The target is a DUF47 family protein.

Target sequence: MRANDLIKTIGNVIVEVDVIRSSLGRNTSDRVHLDNVRDELDTCQRKIVRSFIDENTEDFKKHAAALKEVDKELCRTIDDMKKLTETLANLDRFVSAVGKIVALIV

Starting nanobody, numbered sequentially along the chain: EVQLVESGGGLVQAGGSLRLFCAASGFSVSSYNMAWLRQAPGKRREWVALIFRDGDTIYADSVKDRFTISRDNAKNTVSLQMNSLKPEDTAIYFCARVRFFEPDLWGQGTQVTVSS

In silico complex, binder last:
């Protein structure tokens, strides 16, 4: 996975989060959770855009592979509002997986 | 209304250990990413450790394998276990609520002094 692919993957998840957020009342706990995820992913994406990542390190390859697996599981649930609790948990795992990649540039 | 209070700092010999505690009120530590930062005299504040909402963690290279961040959801606390302490670990340690490298709430800090 290249850094540009990572930026696009994060962007796609932000779009899906925005779709779900728009369907929930602003004062619900699930909406607040999604708003936090959206802000966190936006911050991560900005840091990656401004940075250089050495894509050939074992640490990057490991964390990029982990992110790809979390993204796959997230895609399985994100369109099904009956699975919202599972989607929220997968989004938290997506945030931490992206965070480990961002940690390589700081 | 919301507050973070650090404790457990003190004077310790090099090679020793110390455990810091952070008590949160007004919010649940399980709902946020939480971190420890530190500021040594004459230096800028730096990240030490972060714990994500899902329990995963990251550490600064300078403390990796020596420090452990953990969270106790029942007590609503975050802690930092510091082992194999070095004089360069001397600093004021701050607990923070963060949104991935962007803290939005701080404690007052607790002093850790490591003598050689």
């Amino acid at each position: 996975m290249r850094a540009n692919d990572l930026i696009k993957t994060i962007g796609n998840v932000i779009v899906e989060v925005d779709v779900i957020r728009s369907s929930l009342g602003r004062n619900t706990s699930d909406r607040v959770h999604l708003d936090n995820v959206r802000d966190e992913l936006d911050t991560c994406q900005r840091k990656i855009v401004r940075s250089f990542i050495d894509e050939n390190t074992e640490d990057f390859k490991k964390h990029a592979a982990a992110l790809k697996e979390v993204d796959k599981e997230l895609c399985r649930t994100i369109d099904d509002m009956k699975k919202l609790t599972e989607t929220l948990a997968n989004l938290d795992r997506f945030v931490s997986a992206v965070g480990k990649i961002v940690a390589l540039i700081v | 209304e919301v507050q973070l209070v650090e404790s457990g700092g003190g004077l310790v010999q090099a090679g020793g250990s110390l455990r810091l505690f952070c008590a949160a009120s007004g919010f649940s530590v399980s709902s946020y990413n939480m971190a420890w930062l530190r500021q040594a005299p004459g230096k800028r504040r730096e990240w030490v450790a972060l714990i994500f909402r899902d329990g995963d963690t990251i550490y600064a290279d300078s403390v990796k394998d020596r420090f452990t961040i953990s969270r106790d959801n029942a007590k609503n606390t975050v802690s930092l276990q510091m082992n194999s302490l070095k004089p360069e670990d001397t600093a004021i340690y701050f607990c923070a609520r963060v949104r991935f490298f962007e803290p939005d709430l701080w404690g007052q800090g607790t002093q850790v002094t490591v003598s050689s």

All structures and outcomes described here are computed predictions, not measurements.

## Candidate 1

One mutation is made to the binder: arginine in place of Asn33, a CDR1 residue that hydrogen-bonds to target Glu40. The predicted outcome is a large decline in binding, and the starting design remains the parent sequence. No reliable complex emerges. Although arginine complements glutamate in charge, it may be too large for this site.

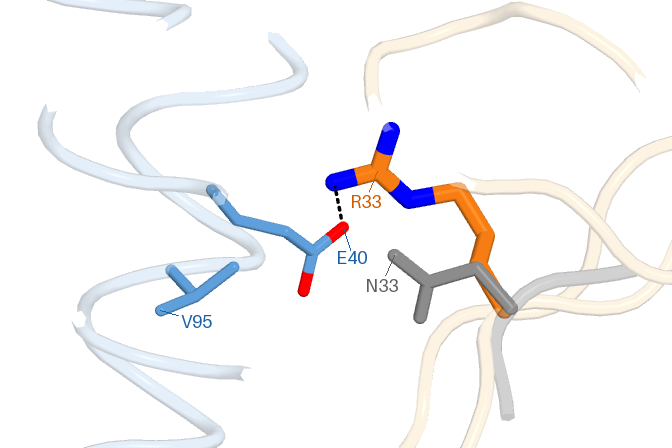
Arginine (new, orange) in place of Asn33 (old, gray), with target Glu40 and Val95 (blue). Dashes in these pictures mark polar contacts in a single prediction; some don't hold up in repeat predictions, and the text doesn't count them.

## Candidate 2

Threonine in place of Phe52, a CDR2 residue resting against target Ser96 and Gly99, greatly weakens predicted binding and is not kept. The binder cannot be placed with confidence. Glycine leaves a shallow patch on a helix, which a broad ring probably covers better than a short, polar side chain.

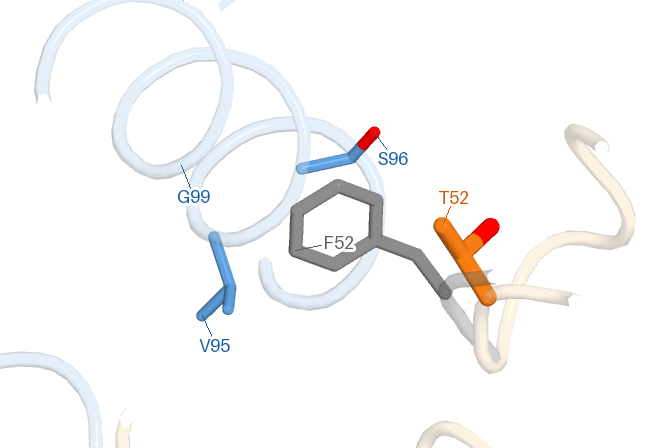
Threonine in place of Phe52, with target Val95, Ser96 and Gly99.

## Candidate 3

Binder Asp54 in CDR2 contacts target Asp92 and Arg93 and hydrogen-bonds to Ser96. Serine in its place is predicted to favor complex formation and joins the parent sequence. Serine keeps these contacts, while binder Asp56 gains packing and a hydrogen bond with target Ser96. Removing a negative charge beside target Asp92 plausibly relieves repulsion.

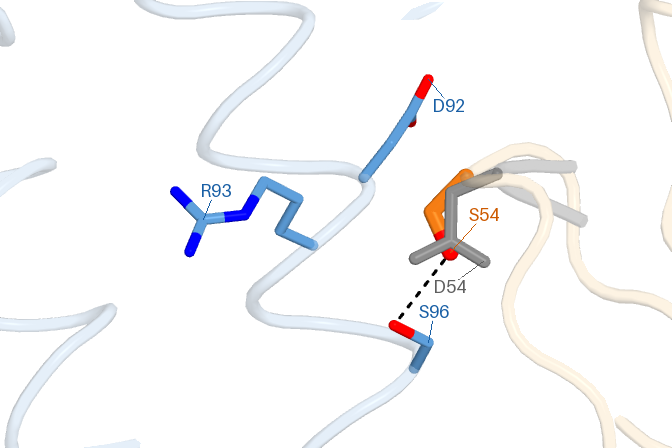
Serine in place of Asp54, with target Asp92, Arg93 and Ser96.

## Candidate 4

Binder Arg53 in CDR2 forms salt bridges with target Glu40 and Asp92. The predicted effect of leucine in its place, judged against the parent sequence, is reduced binding, so arginine stays. Leucine only grazes Asp92. A new hydrogen bond from the binder's Phe100 backbone to target Glu40 apparently cannot offset the lost charge pairing.

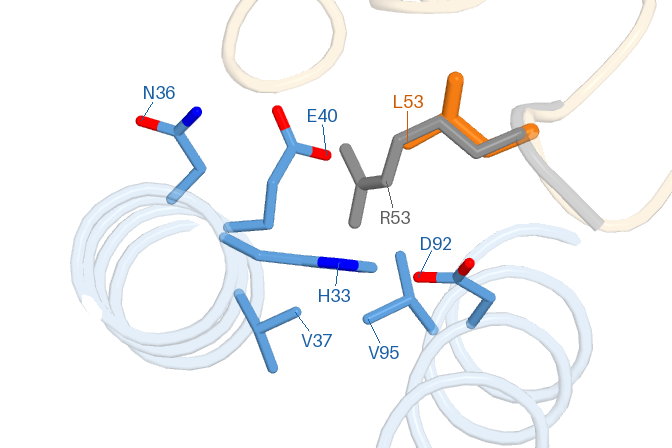
Leucine in place of Arg53, with target residues including Glu40 and Asp92.

## Candidate 5

The binder receives leucine in place of Ile58, a CDR2 residue lying against target Lys100. Predicted binding is essentially unchanged, and isoleucine is retained. Leucine preserves the contact, suggesting that either isomer suits the lysine's hydrocarbon stem. Added packing of binder Phe52 with target Lys100, and of binder Arg53 with target Asp92, brings no evident benefit.

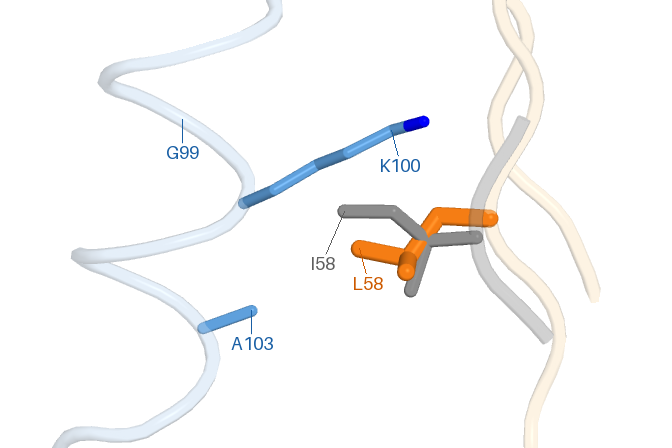
Leucine in place of Ile58, with target Gly99, Lys100 and Ala103.

## Candidate 6

This candidate combines tyrosine in place of Asn33, which now only brushes target Glu40, with serine in place of Phe101, a CDR3 residue contacting target Cys44 and Gly99. The pair sharply weakens predicted binding and is discarded. No dependable pose results. Crowding at position 33 or loss of the ring at 101 could be responsible, but the two cannot be separated here.

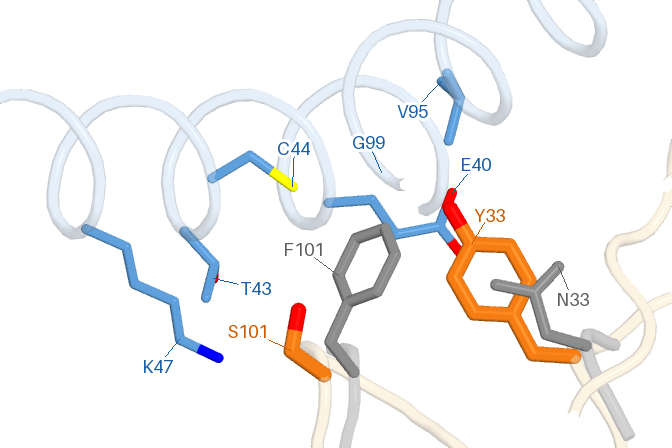
Tyrosine in place of Asn33 and serine in place of Phe101, with target residues including Glu40, Cys44 and Gly99.

## Candidate 7

Glutamine in place of Phe52, which covers target Ser96 and Gly99, is expected to disfavor complex formation strongly, and the parent sequence stands. The binder's placement becomes uncertain. A flexible, polar amide is probably a poor substitute for a flat, nonpolar face.

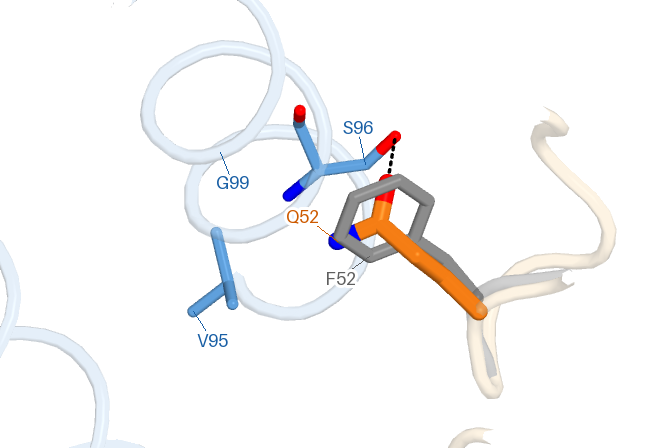
Glutamine in place of Phe52, with target Val95, Ser96 and Gly99.

## Candidate 8

Methionine in place of Phe52 alters the same contact with target Ser96 and Gly99. Its computed effect on binding is a large reduction, so phenylalanine stays. Again no convincing complex forms, suggesting that hydrophobicity without the ring's shape is insufficient.

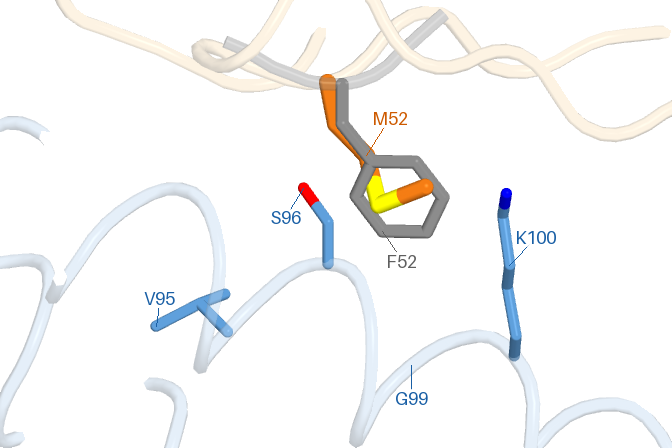
Methionine in place of Phe52, with target Val95, Ser96, Gly99 and Lys100.

## Candidate 9

A mutation is made in CDR3: glycine in place of Phe100, which leans against target Asp39. The predicted outcome is improved binding, and glycine is carried forward. Its backbone hydrogen-bonds to target Thr43. In CDR1, the Ser31 backbone and Asn33 gain hydrogen bonds to target Asn36 and Glu40, respectively, and binder Tyr32 meets Asn36. Removing a bulky ring from this polar surface may let both loops settle closer.

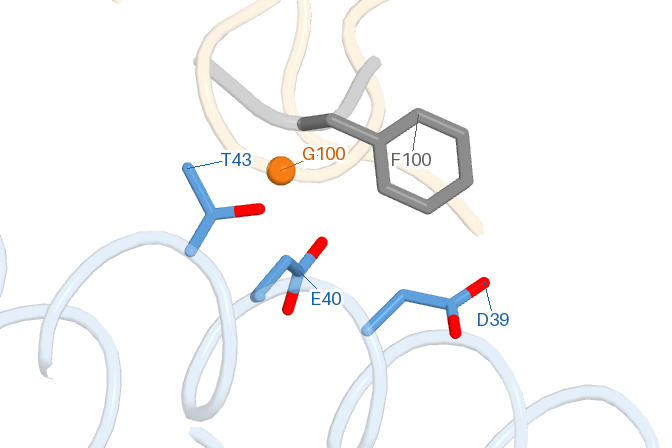
Glycine in place of Phe100, with target Asp39, Glu40 and Thr43.

## Candidate 10

The binder receives glutamine in place of Tyr32, which contacts target Asn36, and asparagine in place of Gly100, whose backbone bonds to target Thr43. Together they greatly improve predicted binding, and both enter the parent sequence.

Asn100 packs against target Asp39 and hydrogen-bonds to Thr43, while binder Phe101 trades contact with target Gly99 for Thr43. Gln32 scarcely reaches Asn36, the binder's Ser31 bond disappears, and binder Arg53 loses contact with target His33. A better CDR3 fit may outweigh these losses, although this comparison isolates neither mutation.

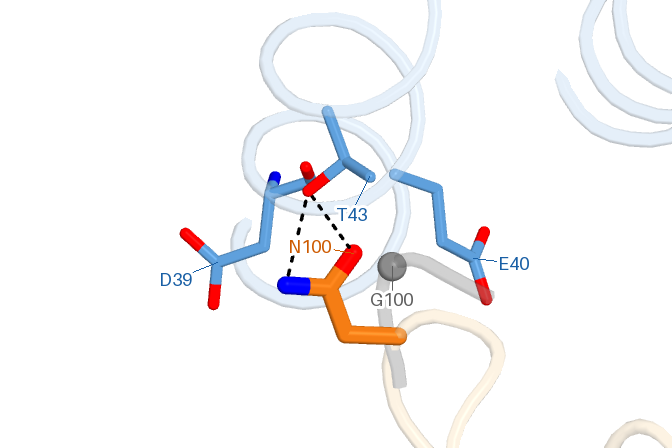
Asparagine in place of Gly100, with target Asp39, Glu40 and Thr43.

## Candidate 11

Binder Ser54 touches target Asp92 and Arg93 and hydrogen-bonds to Ser96. Histidine in its place is predicted to disfavor complex formation strongly and is dropped. No trustworthy pose is found, perhaps because the ring cannot fit the space that serine occupies.

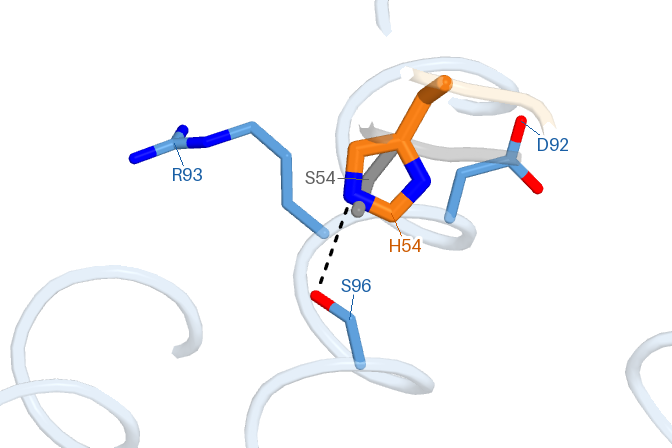
Histidine in place of Ser54, with target Asp92, Arg93 and Ser96.

## Candidate 12

Binder Asn33 hydrogen-bonds to target Glu40. The modelled effect of glutamine in its place is roughly neutral for binding, and asparagine remains. Glutamine makes the same bond, so the site seems to tolerate an extra methylene when the amide is preserved.

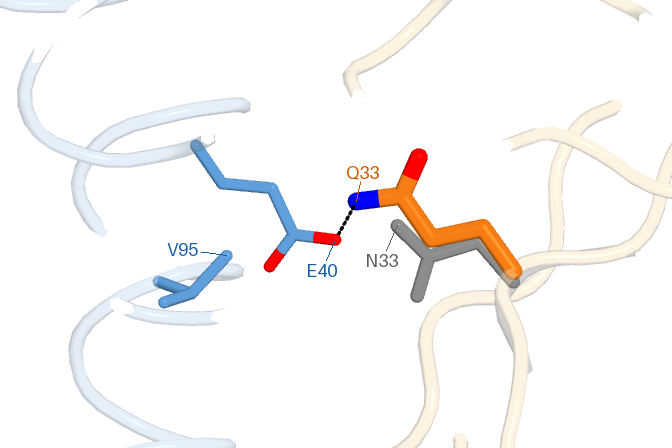
Glutamine in place of Asn33, with target Glu40 and Val95.

## Candidate 13

The mutation is lysine in place of Phe101, whose ring lies across target Glu40, Thr43 and Cys44. The outcome is a steep decline in predicted binding, so the parent sequence is unchanged. The complex is no longer well defined. A possible charge pair with Glu40 seems not to compensate for the ring's packing.

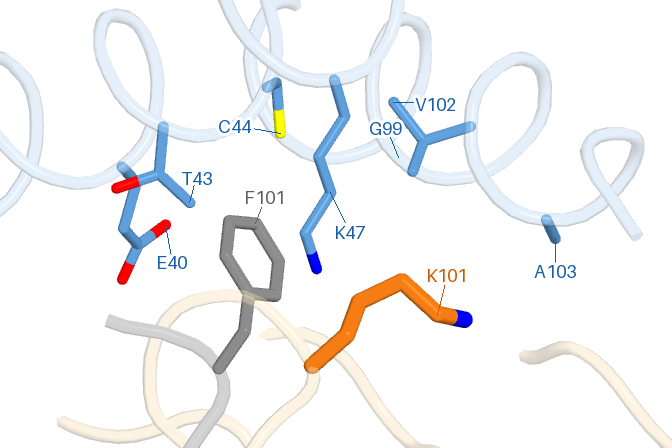
Lysine in place of Phe101, with target residues including Glu40, Thr43 and Cys44.

## Candidate 14

Arginine in place of Ser54, which engages target Asp92, Arg93 and Ser96, severely weakens predicted binding and is not adopted. No reliable arrangement is obtained. As with histidine, bulk is a likely cause, possibly compounded by repulsion from target Arg93.

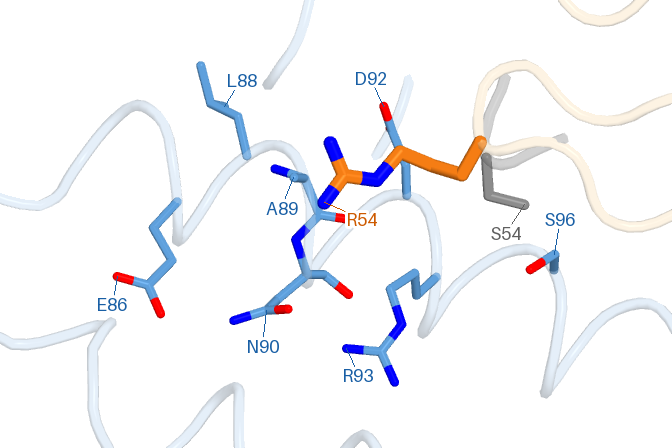
Arginine in place of Ser54, laid onto the parent sequence's pose, with target residues including Asp92, Arg93 and Ser96.

## Candidate 15

Glycine in place of Ser54, at the same contact with target Asp92, Arg93 and Ser96, is expected to disfavor complex formation strongly, and serine stays. Glycine retains only a marginal contact with Asp92, against which binder Arg53 also stops packing. Small size alone appears insufficient: the lost Ser96 hydrogen bond and a more flexible loop may both matter.

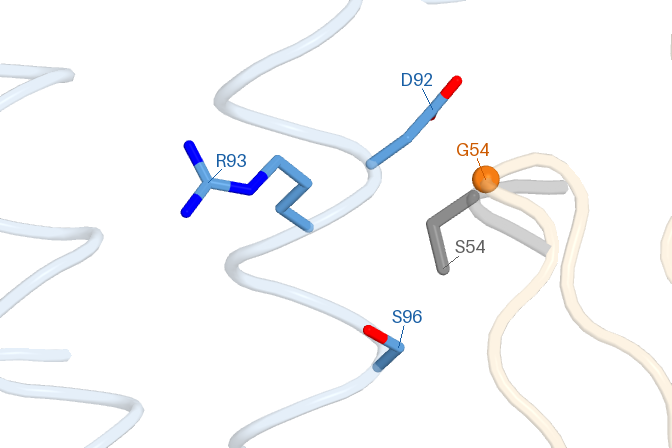
Glycine in place of Ser54, with target Asp92, Arg93 and Ser96.

## Candidate 16

Binder Phe52 spans target Ser96 and Gly99. Against the parent sequence, the effect of leucine in its place is a large reduction in predicted binding, and it is set aside. Leucine reaches Ser96 but not Gly99, and binder Ile58 loses contact with target Ala103. Like the other substitutions here, this points to a need for the broad ring.

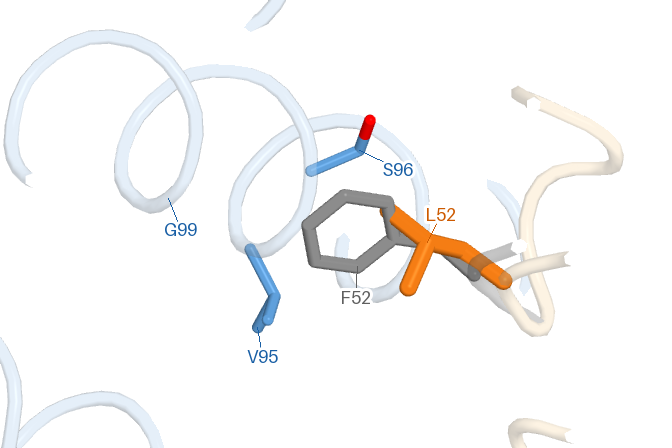
Leucine in place of Phe52, with target Val95, Ser96 and Gly99.

## Candidate 17

A starting residue is restored: aspartate in place of Ser54, which contacts target Asp92, Arg93 and Ser96. The predicted outcome is a decline in binding, so serine is kept. Aspartate maintains those contacts, and the binder's Thr57 backbone gains a hydrogen bond to target Lys100, but binder Asp56 loses its hold on Ser96. This mirrors candidate 3 and again suggests a cost for negative charge here.

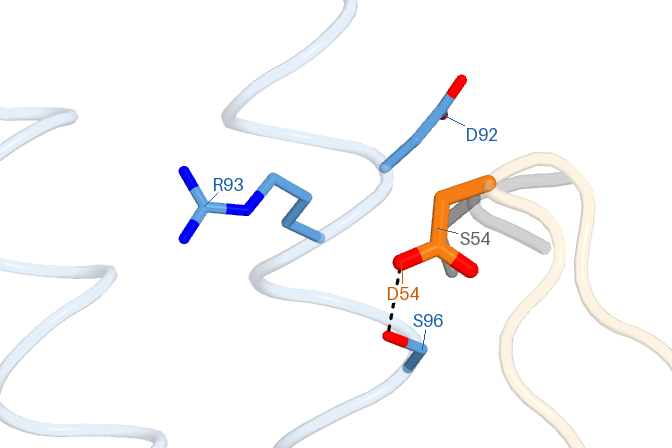
Aspartate in place of Ser54, with target Asp92, Arg93 and Ser96.

## Candidate 18

Glutamine in place of Asn100, which touches target Asp39 and hydrogen-bonds to Thr43, greatly weakens predicted binding and is not retained. Glutamine keeps the Asp39 contact but loses the bond, and binder Phe101 shifts from target Thr43 to Gly99. The longer side chain probably carries its amide out of position.

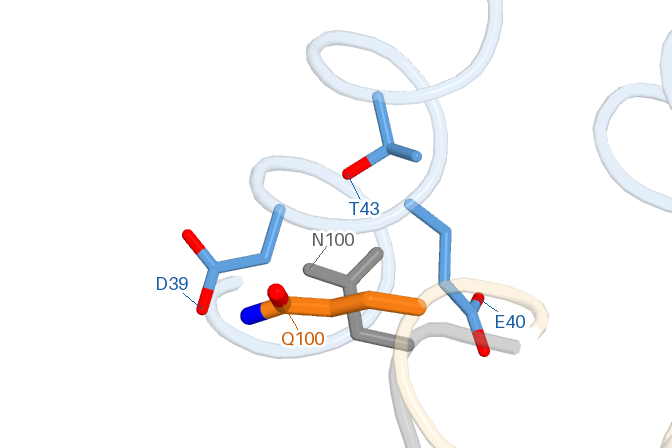
Glutamine in place of Asn100, with target Asp39, Glu40 and Thr43.

## Candidate 19

Serine in place of Asn100, the partner of target Asp39 and Thr43, is predicted to disfavor complex formation, and asparagine stays. Serine only skims target Asp39, Glu40 and Thr43, and binder Phe101 again exchanges Thr43 for Gly99. Serine may be too short to make the hydrogen bond, though easier to accommodate than glutamine.

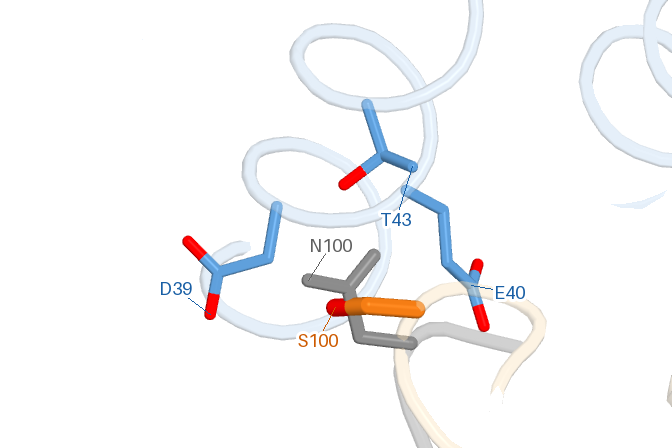
Serine in place of Asn100, with target Asp39, Glu40 and Thr43.

## Final design

Candidate 10 is the best overall, with a confidently modelled interface and far better predicted binding than the start. It carries glutamine in place of Tyr32, serine in place of Asp54 and asparagine in place of Phe100.

Final sequence: EVQLVESGGGLVQAGGSLRLFCAASGFSVSSQNMAWLRQAPGKRREWVALIFRSGDTIYADSVKDRFTISRDNAKNTVSLQMNSLKPEDTAIYFCARVRNFEPDLWGQGTQVTVSS

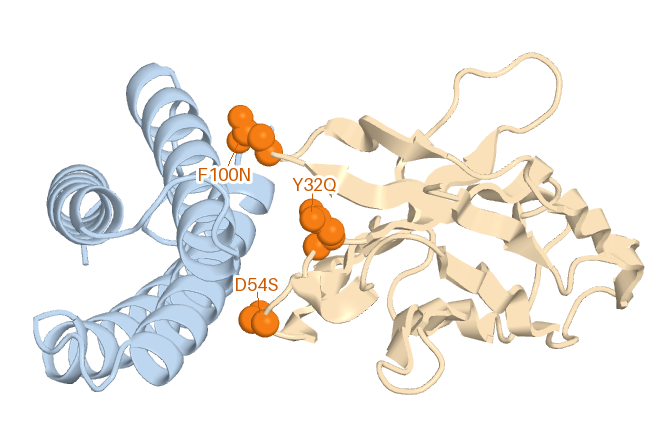
The final complex, with the target pale blue, the binder pale orange and side chains that differ from the start as orange spheres.

## What the predictions favor

On this helical surface, the predictions favor two aromatic rings among closely fitted polar residues. Binder Phe52 covers target Ser96 and Gly99, and binder Phe101 lies across target Glu40, Thr43 and Cys44.

Among the polar binder positions, 53 favors arginine, bridging target Glu40 and Asp92, and 33 accepts either asparagine or glutamine for its bond to Glu40. Position 54 favors serine, which is small, uncharged and able to bond to target Ser96. Position 100 favors asparagine, whose length appears suited to target Thr43. Position 58 accepts isoleucine or leucine against target Lys100. Binder Asp56 forms a salt bridge with that lysine but is never varied, and Gln32 is never tested alone.

The predictions argue against nonaromatic residues at 52, lysine at 101, arginine at 33 and leucine at 53. They also disfavor bulk, charge or glycine at 54, and residues at 100 that give up the hydrogen bond to target Thr43.